Interviewer: The target is protein GrpE: MSKDAQQEPQESVDGEENVENILTDEDIADLKEQLSDAQSKVAEYWDQIIRANAEMENIKRRATRDVESARKYSVESFANDILPALDSLEQGAQAITEDTAASAMKEGMELTISMLIKALEKQGMVQIDPKGEKFDPEYHEAMTMIASEEIPGDHVIDVFQKGYQLNGRVIRPARVVVSNGNQEMPSIDTKA

The starting minibinder is: GSKMSPAELFFYYLAKALPQIIKALPKFIRDIDDDDDDDDEELVEDIKEIISRLLRFFLSFLS

A model of the two together, with the target as the first chain:
């Protein structure tokens, strides 16, 4: 075996100029105790480092989850900001009902509406346009009720403003006109 | 009340819609905060394309 008789620490940090210092048995015992204490503190600090790293990983994981949640709310906020623009385009498309020249303008608006809806559908938006359907207060808001011979009671006659849901949550109900059925309910004297 | 021509209706409703779309997009970009989510980037690009198409169409009636 080579003379690697162990590369022990070769130098004492106690290199004072005092040449009369002689290590006693008590001095050796004291140094051994100091070494043991230092080793215990190193182990203690190492445990603290390991636990701090674990806690940092938990904090990072939670922060990542919070960022993902904020992104979902950002899409909802954008959708809400866009709804008035969609409404204006819908009103324009419905208002332009004339001849051949008007047809190109109406088609341009309808294509734009379709492009906007398709873009938002990729994010989970669904339009609520319940004309002819049964009134559902979860998805619809009745603005008024009128009598109708053709539309059964409690059904939607017309949609004043389309509604929208995003990822299963209604962000705006459809605003509708609801049928009161074929009956008139005179609230005052009807004997005339 | 008064009857508007098809061109007047087109300009009126487009002028109401287009600024809201143009204003909403920068706000959305700030809200997603350098997020590299492909769905968010696709929505941004789709809306930019729609705005660009509308601006060209709108300007074609002004010249």
């Amino acid at each position: 075996m080579s003379k690697d008789a162990q590369q022990e620490p070769q130098e004492s940090v106690d290199g004072e100029e005092n040449v009369e210092n002689i290590l006693t048995d008590e001095d050796i015992a004291d140094l051994k105790e100091q070494l043991s204490d230092a080793q215990s503190k190193v182990a203690e600090y190492w445990d603290q480092i390991i636990r701090a790293n674990a806690e940092m990983e938990n904090i990072k994981r939670r922060a990542t989850r919070d960022v993902e949640s904020a992104r979902k709310y950002s899409v909802e906020s954008f959708a809400n900001d866009i709804l008035p623009a969609l409404d204006s385009l819908e009103q324009g498309a419905q208002a332009i009902t004339e001849d051949t020249a008007a047809s190109a303008m109406k088609e341009g608006m309808e294509l734009t509406i379709s492009m906007l809806i398709k873009a938002l559908e990729k994010q989970g938006m669904v339009q609520i346009d319940p004309k002819g359907e049964k009134f559902d207060p979860e998805y619809h808001e009745a603005m008024t009720m009128i009598a109708s011979e053709e539309i059964p009671g409690d059904h939607v006659i017309d949609v004043f403003q389309k509604g929208y849901q995003l990822n299963g949550r209604v962000i705006r109900p459809a605003r509708v006109v609801v049928s009161n059925g074929n009956q008139e309910m005179p609230s005052i004297d009807t004997k005339a | 009340g008064s009857k508007m021509s098809p061109a007047e209706l087109f300009f009126y409703y487009l002028a109401k819609a287009l600024p809201q779309i143009i204003k909403a997009l920068p706000k959305f970009i700030r809200d997603i905060d350098d997020d590299d989510d492909d769905d968010d980037e696709e929505l941004v690009e789709d809306i930019k394309e729609i705005i660009s198409r509308l601006l060209r169409f709108f300007l074609s009636f002004l010249s």

Designer: All structures and outcomes here are computed predictions, untested by experiment.

Interviewer: How does the binder edit pair A17G/L18I affect binding?

Designer: Predicted binding suffers greatly. In helix 1, A17 rests against target A85 and L89, while L18 has no lasting contact. The variant cannot be placed reliably. Glycine may cost both packing and helix stability, though its effect isn't isolated.

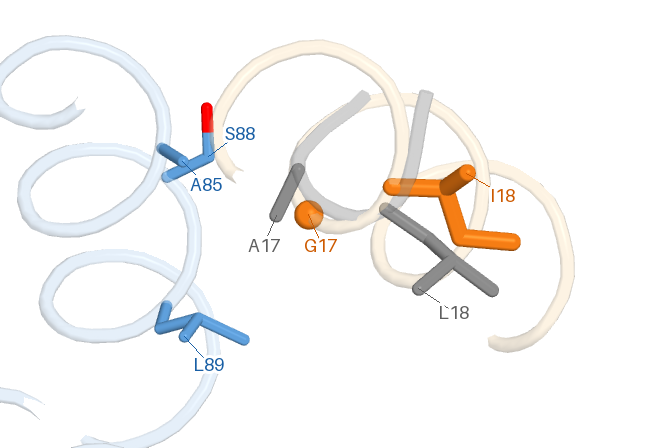
A17G/L18I overlaid on the parent's pose, with old side chains gray, new ones orange, and target A85, S88 and L89 blue. In every panel, a dashed line is a polar contact in that particular model; only those that persist from model to model count as bonds in the text.

Interviewer: Does Q20A/D46E bind more tightly than the parent sequence?

Designer: No, far less tightly in the prediction, with no dependable docking. Binder Q20 hydrogen-bonds to the backbone of target A85, and D46, in helix 2, forms a salt bridge with target K122. Alanine's side chain cannot hydrogen-bond, and glutamate's extra length may misplace the charge.

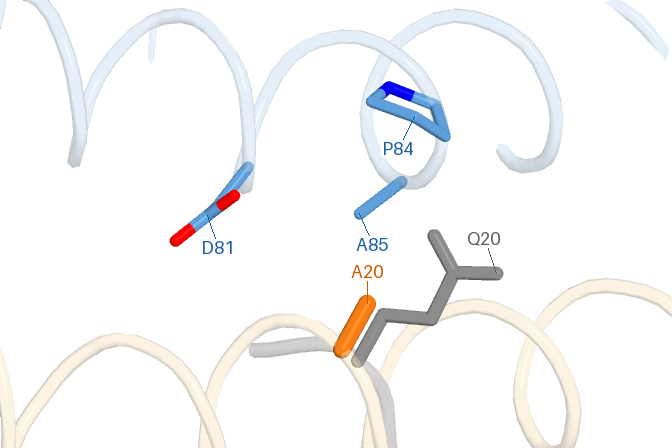
Q20A beside target D81, P84 and A85.

Interviewer: Is complex formation favoured or disfavoured by A7V/D46F?

Designer: Strongly disfavoured, as modelled. Binder A7 originally touches target M105, but no clear complex emerges now. Phenylalanine cannot replace D46's charge pairing with target K122, and valine suits helices less than alanine, so either could matter.

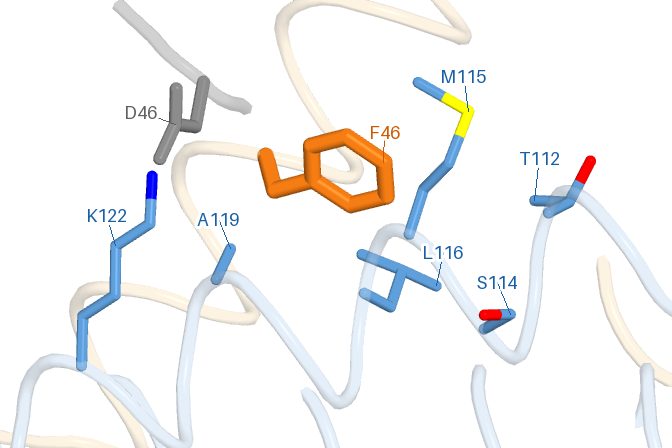
D46F overlaid on the parent's pose, near target M115, A119 and K122.

Interviewer: Would A17G/I47L help or hurt the interaction?

Designer: It is predicted to hurt badly, leaving the binder's position uncertain. A17 again loses its methyl group, while the leucine reshapes a helix 2 side chain that lay against target F78.

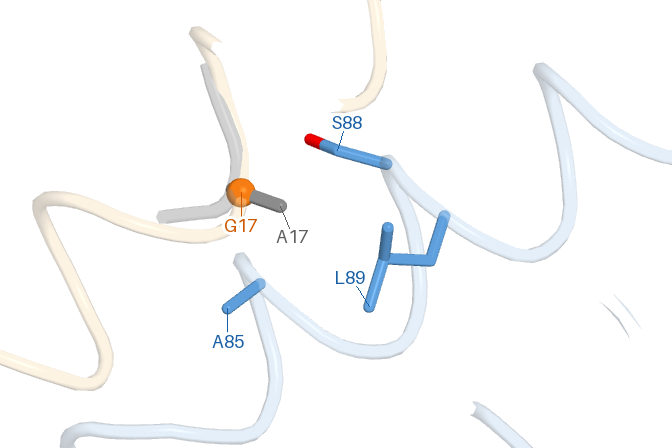
A17G with target A85, S88 and L89.

Interviewer: Does L9K/A17G bring about stronger binding?

Designer: No, computed binding weakens sharply, with no reliable placement. L9K puts a charge where leucine met target A95 and I96. Every variant containing A17G has fared poorly, which suggests the alanine matters, but each carries another edit.

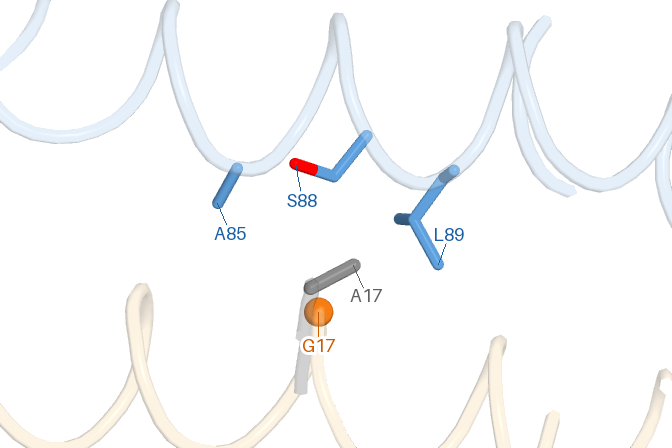
A17G facing target A85, S88 and L89.

Interviewer: What is the effect of F10Q/L43E?

Designer: Predicted binding suffers severely, and the arrangement is unresolved. Binder F10 lies against target M105 and M109; L43, toward the interface's other end, meets target F78, A119 and Q123. Polar replacements probably suit these largely greasy patches poorly.

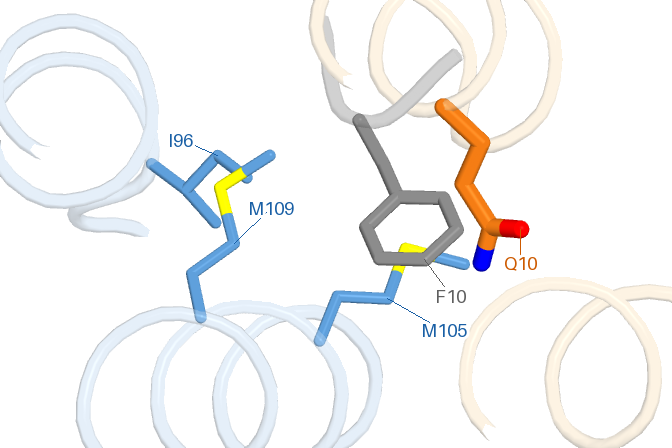
F10Q overlaid on the parent's pose, near target I96, M105 and M109.

Interviewer: Does D39Q/F57I bind more tightly than the parent sequence?

Designer: Yes, far more tightly by prediction, and it becomes the parent sequence. Both edits sit in helix 2. Q39 keeps its backbone hydrogen bond to target Q123 and adds a bond to the backbone of target K122. I57 touches target G108, as phenylalanine did.

Elsewhere, binder F10, L14 and L54 gain contacts with target I96, M109 and L89 respectively, while binder P6, A7 and L9 lose some. The smaller isoleucine may let the helices settle differently, but the new hydrogen bond could also contribute.

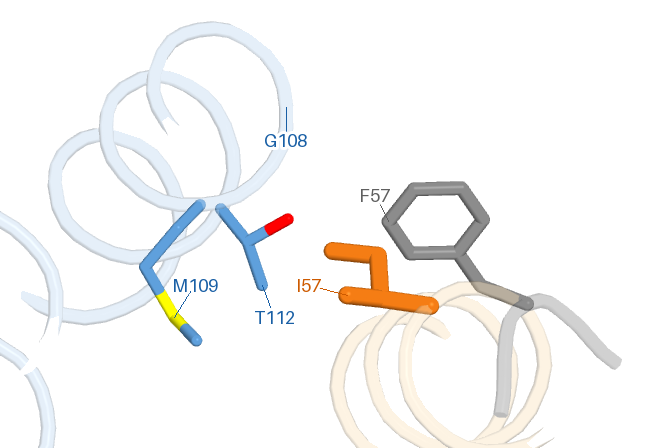
F57I beside target G108, M109 and T112.

Interviewer: Does F28Y/I50D favour or disfavour the complex?

Designer: It heavily disfavours the modelled complex, which has no trustworthy geometry. Binder F28 contacts target S74, V75 and F78, and I50 nestles among target T112, M115 and L116. Burying aspartate there is probably costly, and tyrosine's hydroxyl may add to the problem.

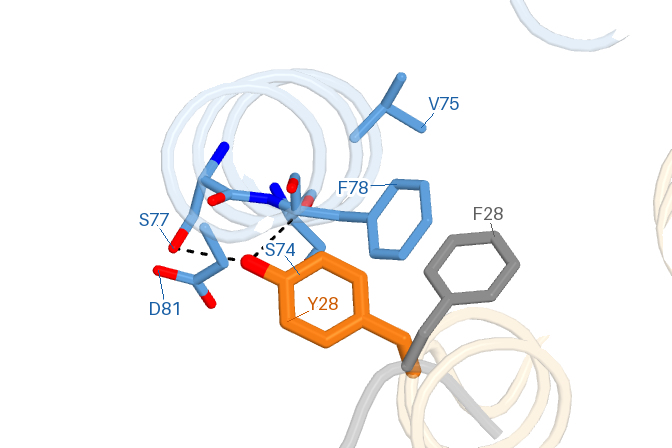
F28Y near target S74, V75 and F78.

Interviewer: Would F10Y/R53W help or hurt?

Designer: Hurt, by a large predicted margin. Y10 retains target M105 and M109 but loses G92 and I96, and position 53 shifts from target M115 to L111. Binder L14 and L54 lose packing too, so the added bulk may disturb the surrounding fit.

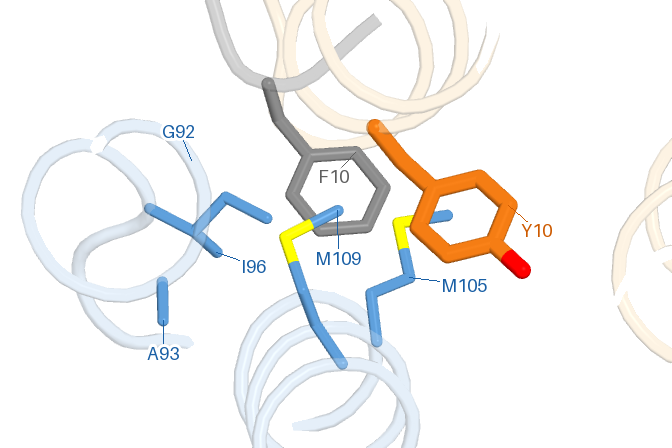
F10Y among target G92, I96, M105 and M109.

Interviewer: Does K16P/A24K strengthen binding?

Designer: No, expected binding weakens greatly, with no settled docking. Binder K16 only grazes target S88, but proline could distort helix 1. A24 faces target F78, where a long, charged lysine may not fit.

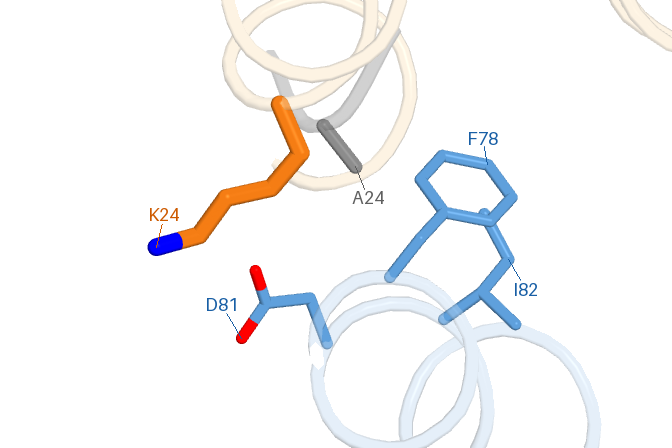
A24K beside target F78, D81 and I82.

Interviewer: How would you characterise P6I/L25G?

Designer: Predicted binding suffers heavily, and placement is uncertain. Binder P6 only brushes target A95 and I96, as L25 does target F78, so contacts explain little. Glycine might destabilise helix 1.

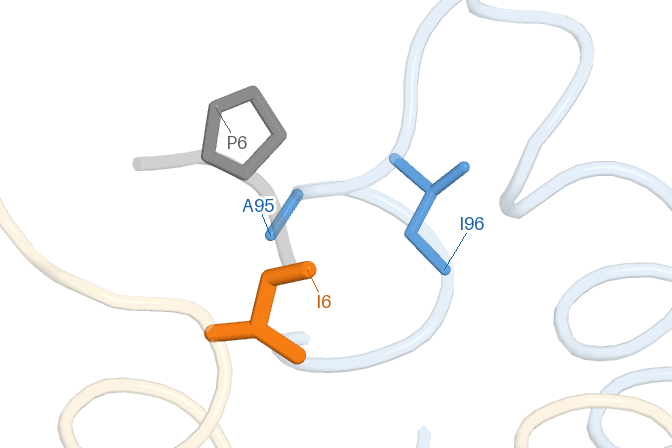
P6I overlaid on the parent's pose, beside target A95 and I96.

Interviewer: Does L43Y/R53S bind more tightly?

Designer: No, much less tightly as computed, without a convincing complex. Tyrosine may crowd L43's site between target F78, A119 and Q123, while serine probably lacks arginine's reach to target M115.

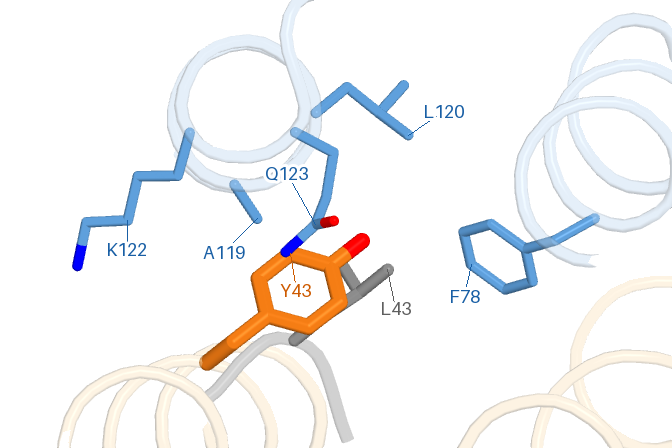
L43Y among target F78, A119 and Q123.

Interviewer: Is complex formation favoured by P6N/L43K?

Designer: It is predicted to be strongly disfavoured, with no clear orientation. P6 is peripheral, whereas L43K brings charge toward target F78. Glutamate, tyrosine and lysine here all accompany losses, suggesting a need for a medium-sized nonpolar side chain, though none appears alone.

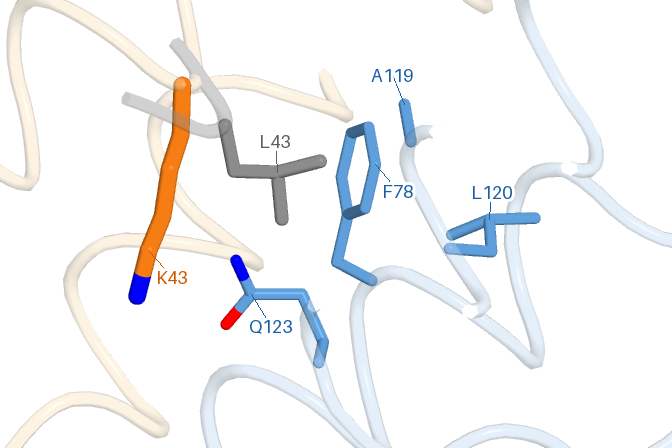
L43K overlaid on the parent's pose, near target F78, A119 and Q123.

Interviewer: Would I32T/F61L help or hurt?

Designer: It hurts predicted binding greatly. Yet position 32 still skims target S74, and position 61 still meets target M105. Binder I57 loses target G108, but that hardly explains so large a drop.

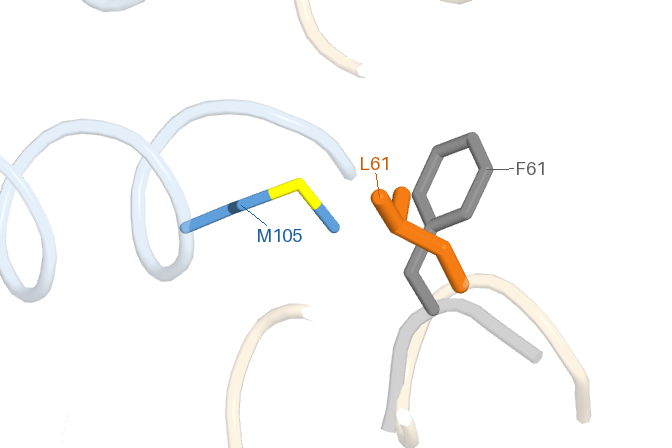
F61L beside target M105.

Interviewer: Does L14D/E42D produce stronger binding?

Designer: No, modelled binding weakens steeply, and docking is unreliable. L14D puts a charge where leucine covered target M109. E42D shortens the side chain that pairs with target K122, possibly straining that salt bridge.

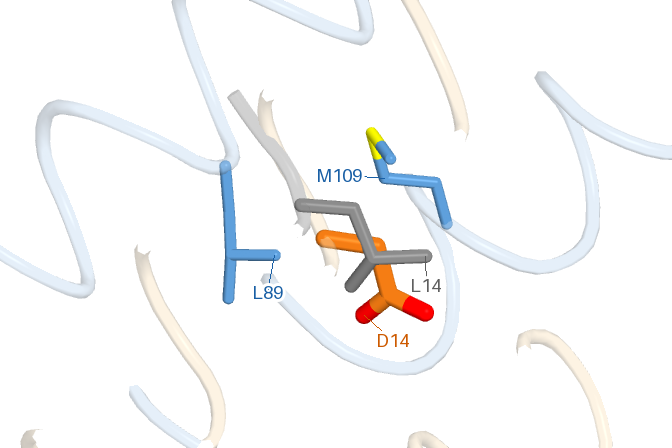
L14D near target L89 and M109.

Interviewer: What does A7D/S60A do to binding?

Designer: Predicted binding improves, and this variant becomes the parent sequence. A7, early in helix 1, had no persistent contact left. D7 hydrogen-bonds to target T100 and the backbones of A101 and A102, also resting against A101. Aspartate suits the exposed backbone amides at a helix's start, which plausibly explains the gain. Position 60 stays at the fringe of target M105, though alanine might help by steadying helix 2.

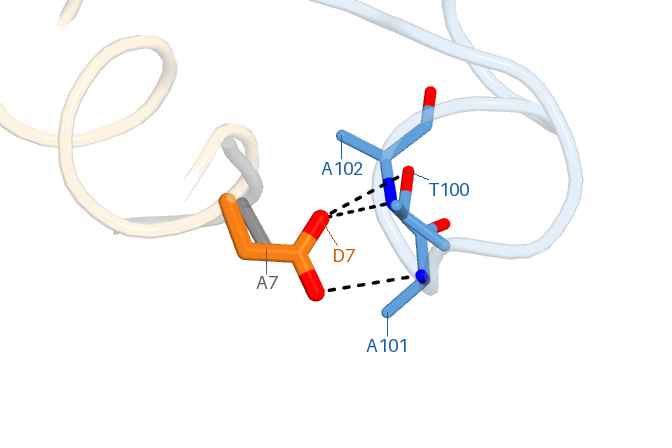
A7D with target T100, A101 and A102.

Interviewer: Does Y13S/L54W bind more tightly than this parent sequence?

Designer: No, it is predicted to bind far less tightly. Binder Y13 spreads across target S88, Q91 and G92, whereas serine makes just a hydrogen bond to the S88 backbone. W54 keeps leucine's partners, target L89, M109 and T112, but binder I57 shifts from target M109 to G108. Lost aromatic coverage, crowding or both could be responsible.

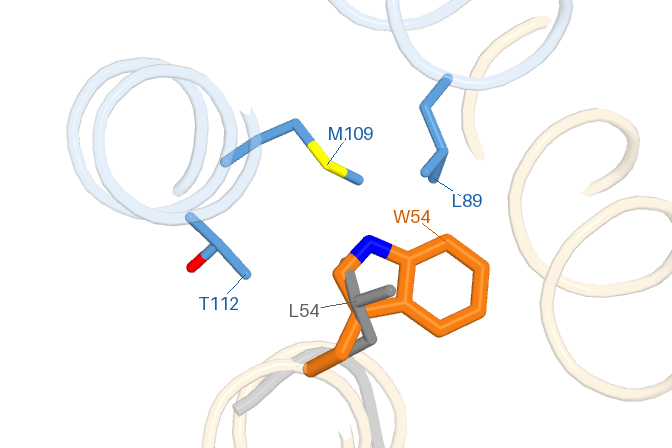
L54W among target L89, M109 and T112.

Interviewer: Which design comes out best overall?

Designer: The one carrying A7D/D39Q/F57I/S60A, with a confidently modelled interface and far better predicted binding than the start: GSKMSPDELFFYYLAKALPQIIKALPKFIRDIDDDDDDQDEELVEDIKEIISRLLRIFLAFLS

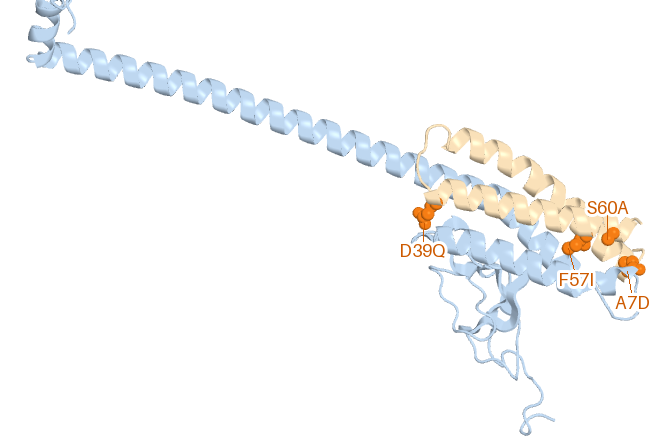
The final complex, with the target pale blue, the binder pale orange and the A7D/D39Q/F57I/S60A side chains as orange spheres.

Interviewer: What does this target want from a binder?

Designer: The predictions favour two helices presenting a closely fitted nonpolar face. On the binder, that means aromatics at F10, Y13, F28 and F61, aliphatic side chains at L14, L43, I47, I50, L54 and I57, and small alanines at 17 and 24. Together they cover the target surface around F78, L89, M105, M109 and M115.

At the edges, they favour polar partners: binder D7 for target T100 to A102, binder Q20 and Q39 for target backbone, and acidic side chains for target R71 and K122.

Since edits come in pairs, individual preferences remain inferences. Still, the predictions argue against charge or extra bulk in the nonpolar face, trimming its well-fitted aromatics, and glycine or proline in the middle of helix 1.